# Side-chain replacements in a minibinder against septicolysin

The target is septicolysin from Negativicoccus succinicivorans.

Target sequence: MKLAEALITRKEMYRKLSQLAERIQKNIIVQDGDEPVEDPNALMPELETLSQAITELVQRINATNASTRLENGMTIAQALAKRDELIRLAGFFRSFADMGREGQVERYSKSEIKRVCTIDVAATEHKADALAKDARELDMAIQALNWQVEL

Starting binder sequence: NALERLKQANKDYIDFRIEGTSRLNRAAASGDPNIAELEAQFYAQLEKYEDQLDDAQIEYIEAEAQ

Predicted complex (target, then binder):
Amino acid sequence: MKLAEALITRKEMYRKLSQLAERIQKNIIVQDGDEPVEDPNALMPELETLSQAITELVQRINATNASTRLENGMTIAQALAKRDELIRLAGFFRSFADMGREGQVERYSKSEIKRVCTIDVAATEHKADALAKDARELDMAIQALNWQVEL
Amino acid sequence: NALERLKQANKDYIDFRIEGTSRLNRAAASGDPNIAELEAQFYAQLEKYEDQLDDAQIEYIEAEAQ
């Protein structure tokens, strides 16, 4: 199984777990005199078995991410964290640039002082764009490796 | 071609995460009372971008195998 296939399978298993939990929840309390549509006591062991299978798959994925390296020498685990840092910084700088642009012209009152932008909005946007480009390139490299690596 | 669709899906995914992070940062800074709903909406839509990216990856790998 490719690492990418394992990641997709993990997502599908979590969806199945949520659906199974919902089926149990809908049948815990019924109107007096009614029968549950499905027996929660029969479904709970299935929930446990599915959860154990998810945990085993997660453990194998985490081990593979920790031992597989990109061309830049980072492990997949390190690259995922770096990608998330790049996204976080790009989001911050994008929000700062937007706030600087939106806040440059203010209302006056009798004693009110004119408000001004204290940052270079264009430079801040360029920084956000550079971070976004780096995040996209790193994510493409991670994804390419996910399809090459066996779990 | 499948490679260009994959590049576009990756760009859309990363750009959506960045824009969502920016919007949530601004909502937090302004004390938006609906920030929990904004977060829920963001993660719901993010799942759609993740699925579109997965589909584009599968399409690209299948095209390369031929």

All structures and effects described here are unverified predictions from a structural model, not measurements.

Mutant 1. L6I alters a leucine in the binder's first helix that rests on target M140. After L6I, the predicted affinity is about the same, and the starting design remains the running best. The isoleucine leaves M140 and only grazes target Q143, which suggests that the original contact contributes little.

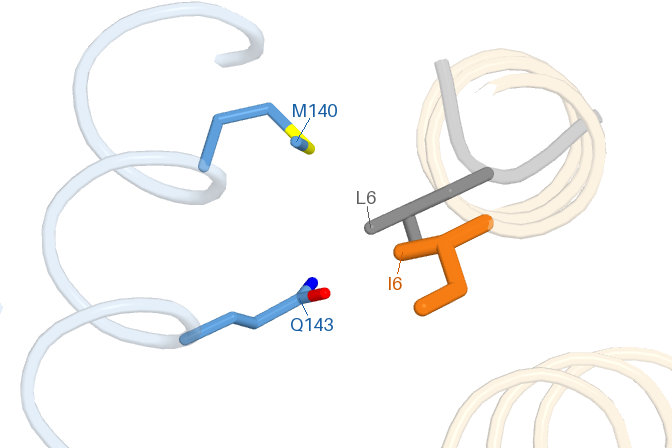
L6I with target M140 and Q143, showing the old side chain in gray, the new one in orange and target residues in blue. Only one of the repeated predictions is pictured each time, with dashes for its possible hydrogen bonds; a bond that most other predictions lack is treated as absent in the text.

Mutant 2. E19A shortens a first-helix glutamate that only brushes target R94. In the computational screen, it is predicted to leave binding essentially unchanged and is not kept. Alanine makes no lasting target contact, and binder R26 loses its salt bridge to target D98. Neither interaction appears important.

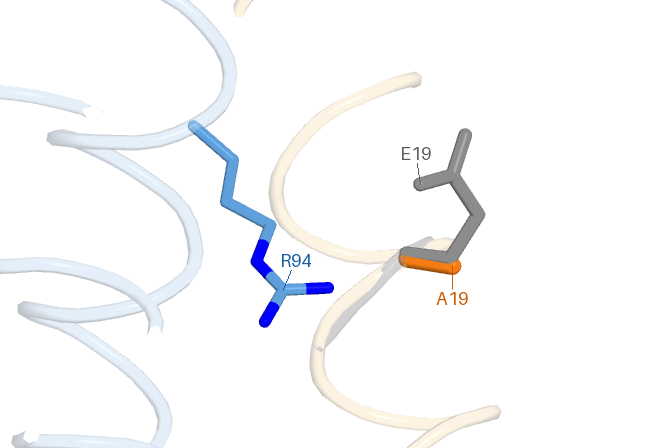
E19A with target R94.

Mutant 3. D54I replaces a second-helix aspartate that lies against target I8 and forms a salt bridge with target K11. This variant is predicted to be a stronger binder and becomes the running best. Isoleucine keeps the I8 contact and binder E50 takes over the pairing with target K11, while the bridge from binder R26 to target D98 drops out. The likely benefit is that I8 gains a hydrophobic partner while the lysine's charge stays compensated.

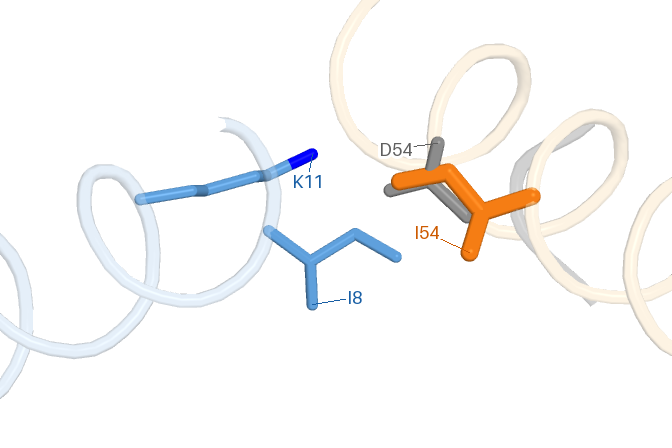
D54I with target I8 and K11.

Mutant 4. D51G removes a second-helix side chain that pairs with target K11. With D51G in place, the binder is expected to underperform the running best, so the aspartate stays. Glycine has no steady contact with the target. The lost salt bridge is a probable cause, and glycine also tends to destabilize helices.

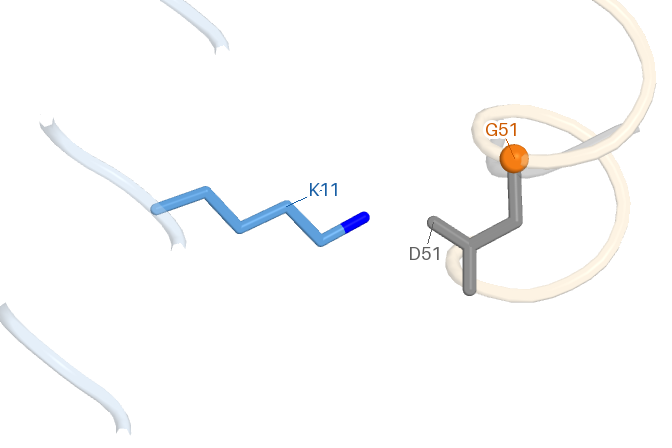
D51G with target K11.

Mutant 5. D51E lengthens the same partner of target K11 by one methylene group. The D51E variant loses predicted affinity and is set aside. Glutamate retains the charge and suits a helix, yet it too makes no stable target contact. Both results at this position suggest that the salt bridge depends on the particular reach of aspartate.

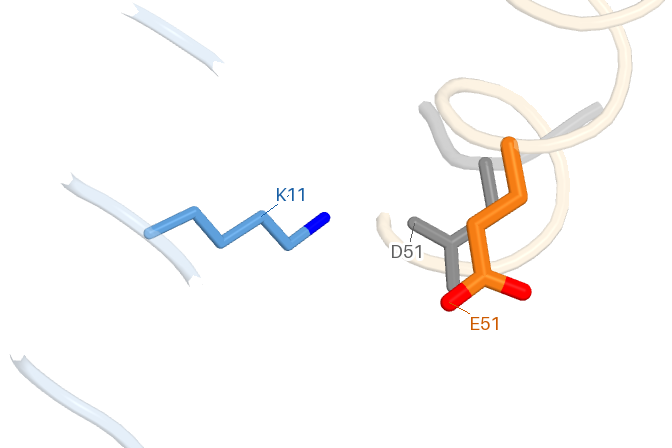
D51E with target K11.

Mutant 6. S22A removes a hydroxyl from a first-helix serine that sits against target G91, R94 and S95 and hydrogen-bonds to the S95 backbone. After S22A, the computed affinity is about the same, and the serine is retained. Alanine touches the same residues without the hydrogen bond, and binder E19 gains a salt bridge to target R94. A small, close-fitting side chain may be enough here, or the new bridge may offset the loss.

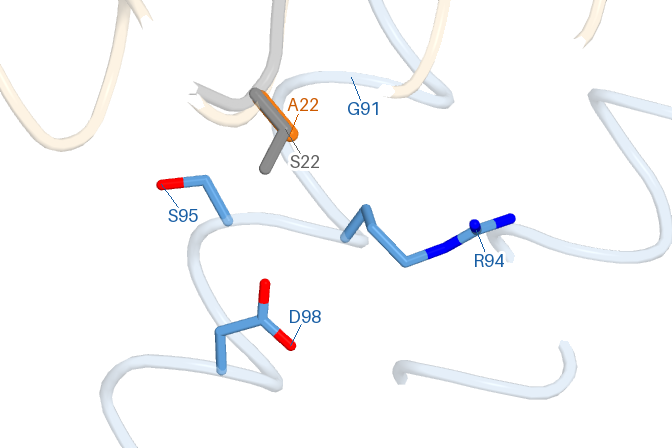
S22A with target G91, R94, S95 and D98.

Mutant 7. N10M replaces a first-helix asparagine that touches target M140 and hydrogen-bonds to target Q143 and the backbone of target R136. It is predicted to weaken binding greatly and is discarded. Methionine lies against M140 and Q143 but makes neither hydrogen bond. Binder L6 also loses target M140, and binder Q57 and I58 lose their interactions with target W147. New contacts from binder R26 to target D98 and binder I54 to target K11 do not compensate. The compact amide probably anchors this region in a way that a longer, nonpolar side chain cannot.

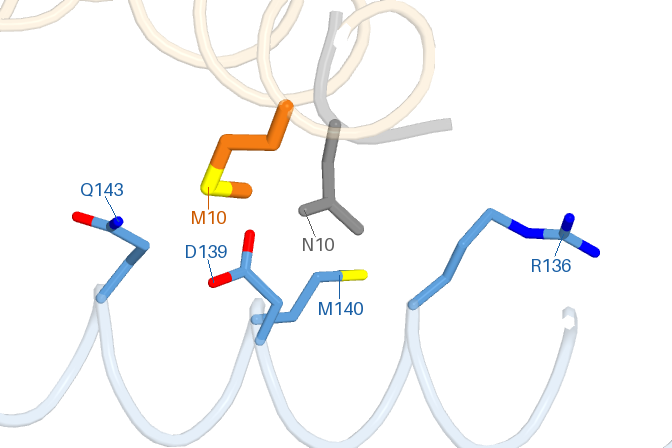
N10M with target R136, D139, M140 and Q143.

Mutant 8. L53E puts an acid in place of a second-helix leucine that contacts target Q143. This variant is predicted to be about as effective a binder as the running best and is not adopted. Glutamate touches and hydrogen-bonds to Q143 but sits near the like charge of target D139, and these effects may cancel. Binder N10 meanwhile trades its hydrogen bond to the target R136 backbone for one to D139.

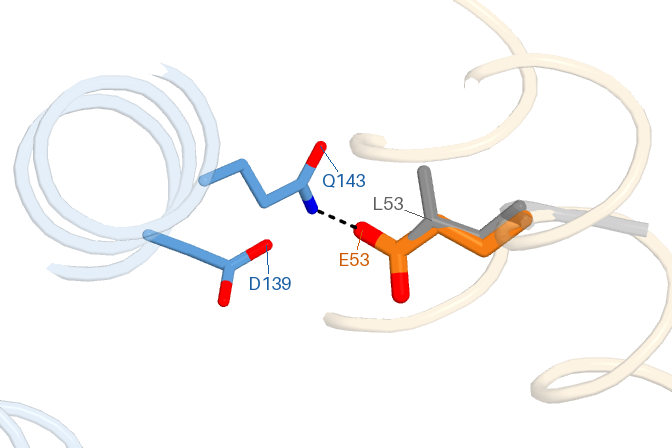
L53E with target D139 and Q143.

Mutant 9. I61V trims an isoleucine near the end of the second helix that leans on target W147. With I61V in place, the binder outperforms the running best in predicted affinity, and the replacement joins D54I. Valine touches the same tryptophan, so the contacts do not explain the gain.

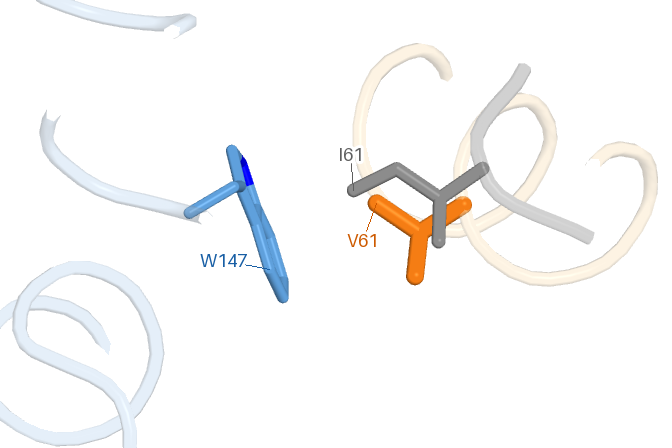
I61V with target W147.

Mutant 10. E50F places an aromatic ring where a second-helix glutamate forms a salt bridge with target K11. The E50F variant loses a large amount of predicted affinity and is dropped. Phenylalanine lies against the lysine but cannot balance its charge, and binder E47 and D51 both lose their salt bridges to target R15. The bulky ring apparently disrupts the wider network of charge pairs.

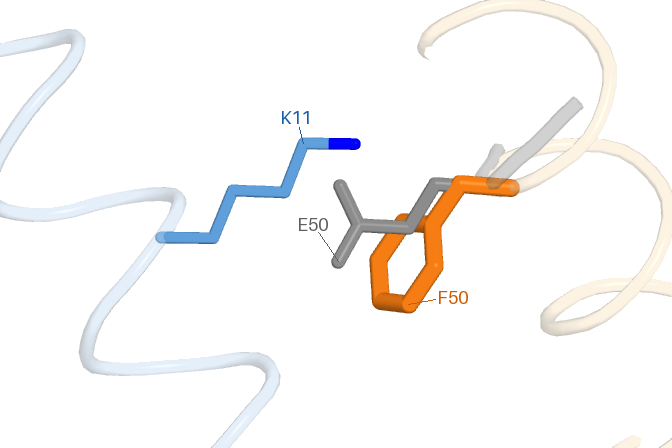
E50F with target K11.

Mutant 11. R17W replaces a first-helix arginine that touches target I87 and pairs with target D84, but also lies near the positive charge of target R83. After R17W, the predicted affinity is higher, and the mutant becomes the running best. Tryptophan gives up the salt bridge and settles against R83 and I87. Relief of the repulsion, together with a broad nonpolar surface, probably outweighs the lost pairing.

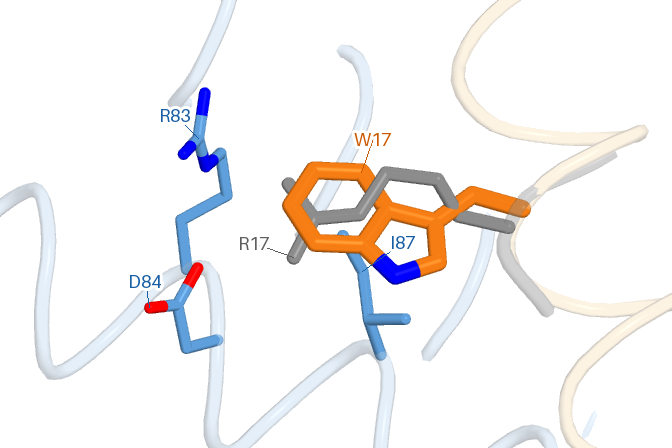
R17W with target R83, D84 and I87.

Mutant 12. L53Y returns to the second-helix leucine, which in the running best makes only glancing contact with target D139. The replacement is predicted to strengthen binding and is carried forward. Tyrosine hydrogen-bonds to D139 and rests against target Q143. Binder N10 gains contact with target R136 and a hydrogen bond to D139, while binder Q57 loses its hydrogen bond to Q143. Unlike glutamate, tyrosine offers D139 a neutral hydrogen-bond donor, which plausibly explains the difference.

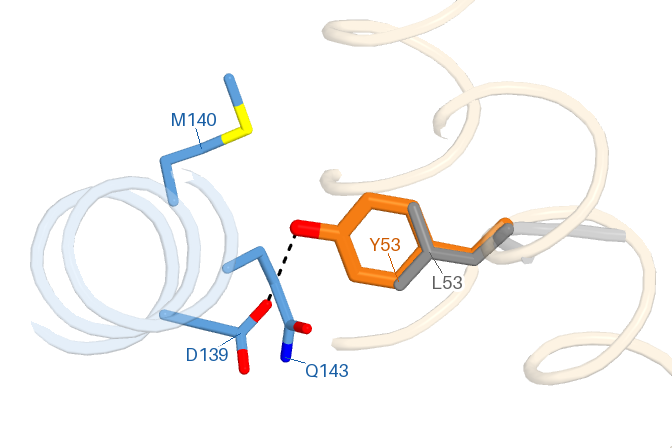
L53Y with target D139, M140 and Q143.

Mutant 13. R26V shortens a first-helix arginine that runs along target S95, D98 and M99 and forms a salt bridge with target E102. This variant is predicted to bind about as well as the running best, which keeps its arginine. Valine retains only the S95 and M99 contacts, suggesting that the charge interactions at this edge add little.

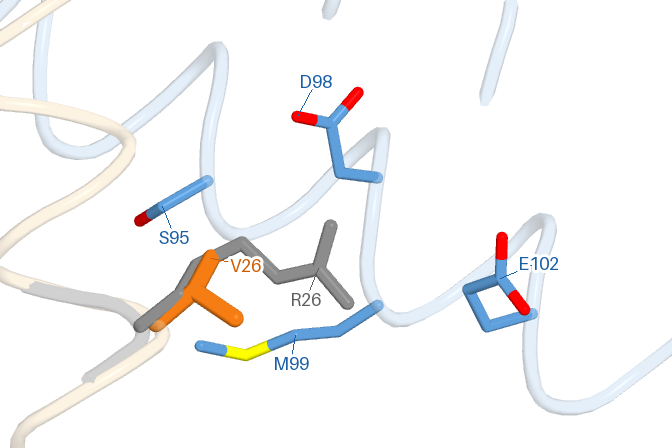
R26V with target S95, D98, M99 and E102.

Mutant 14. K11Q neutralizes the binder's own K11, a first-helix residue that lies against target R136. With K11Q in place, the binder roughly matches the running best in modelled affinity, and the replacement is not kept. Glutamine makes the same contact, so the lysine's charge seems neither to help nor to hinder.

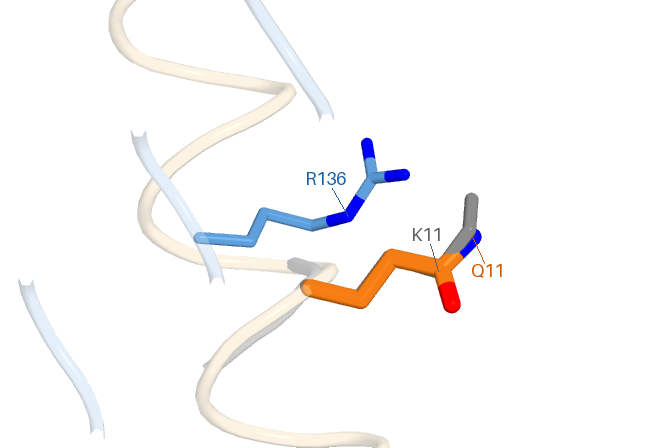
Binder replacement K11Q with target R136.

Mutant 15. W17Y exchanges the tryptophan that covers target R83 and I87 for a smaller aromatic residue. The W17Y variant keeps about the same predicted affinity, and tryptophan stays. Tyrosine holds the I87 contact but not R83, and binder R26 regains its bridge to target D98. This suggests that an uncharged ring on I87 matters more than direct contact with R83.

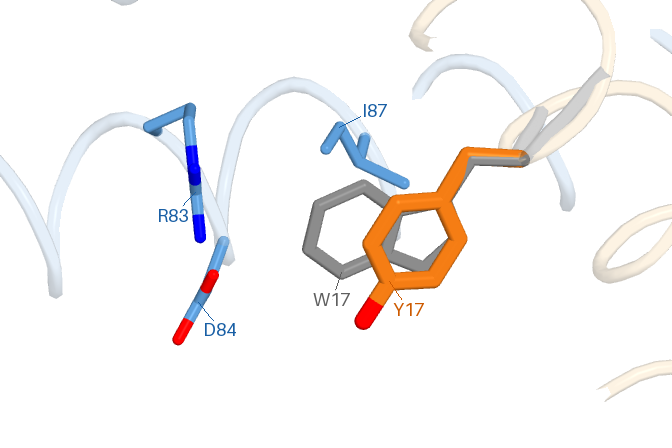
W17Y with target R83, D84 and I87.

Mutant 16. K11V puts a short, branched side chain in place of the binder lysine beside target R136. After K11V, the computed affinity is about the same, and the running best stands. Valine also touches R136, so the position appears to tolerate charged, polar and nonpolar residues alike.

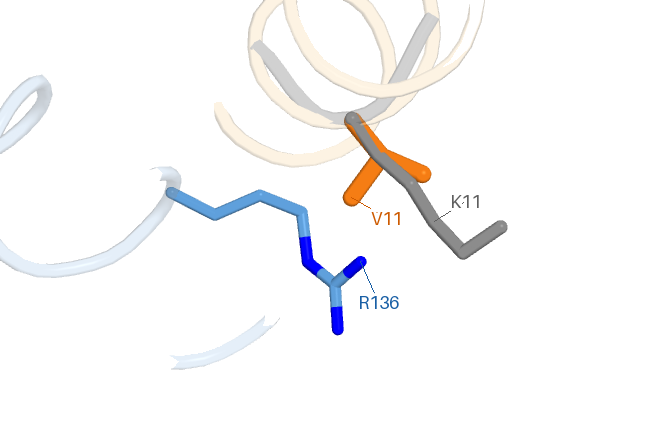
Binder replacement K11V with target R136.

Mutant 17. E47D shortens a second-helix glutamate that touches target K11 and forms a salt bridge with target R15. It is predicted to leave binding essentially unchanged and is not adopted. Aspartate pairs with both basic residues, yet the extra bridge brings no evident benefit, perhaps because binder E50 and D51 already compensate the lysine.

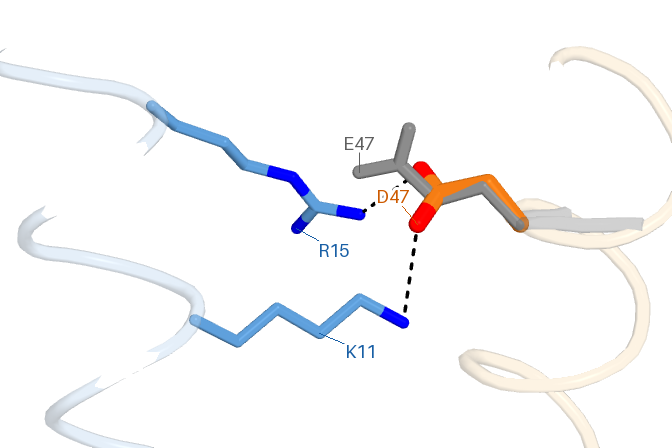
E47D with target K11 and R15.

The best design overall is mutant 12, which carries R17W+L53Y+D54I+I61V. It is predicted to bind far better than the starting design, with a confidently modelled interface.

Final binder sequence: NALERLKQANKDYIDFWIEGTSRLNRAAASGDPNIAELEAQFYAQLEKYEDQYIDAQIEYVEAEAQ

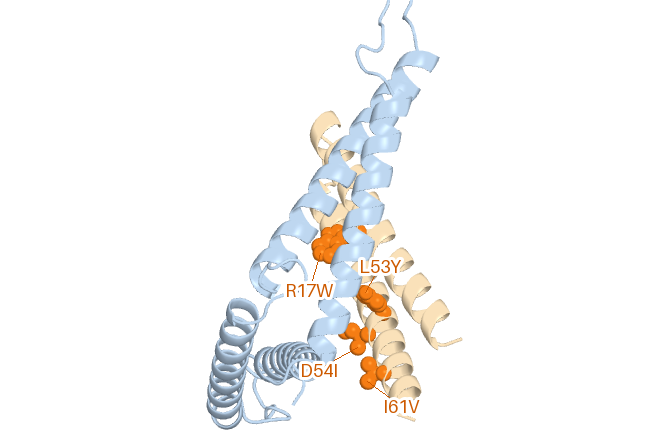
The final complex, with the target in pale blue, the binder in pale orange and the side chains that differ from the start as orange spheres.

Against this target, the predictions favor a binder that keeps a few well-placed polar anchors and surrounds them with uncharged packing. On the first helix, they favor asparagine at position 10 for hydrogen bonding around target R136 and D139, and tryptophan or tyrosine at position 17 over target I87. Binder I14, D15, I18, T21 and N25 also line the interface but are untested.

On the second helix, the predictions favor glutamate at position 50 and aspartate at 51 against target K11 and R15, with either acid at 47. They also favor tyrosine at 53 for target D139 and Q143, isoleucine at 54 on target I8, and valine at 61 on target W147. Binder positions 6, 11, 19, 22 and 26 tolerate the replacements tried without gaining from them.

The predictions argue against replacing binder N10 or E50 with a large nonpolar residue, removing or lengthening the side chain of binder D51, and placing a positive charge beside target R83.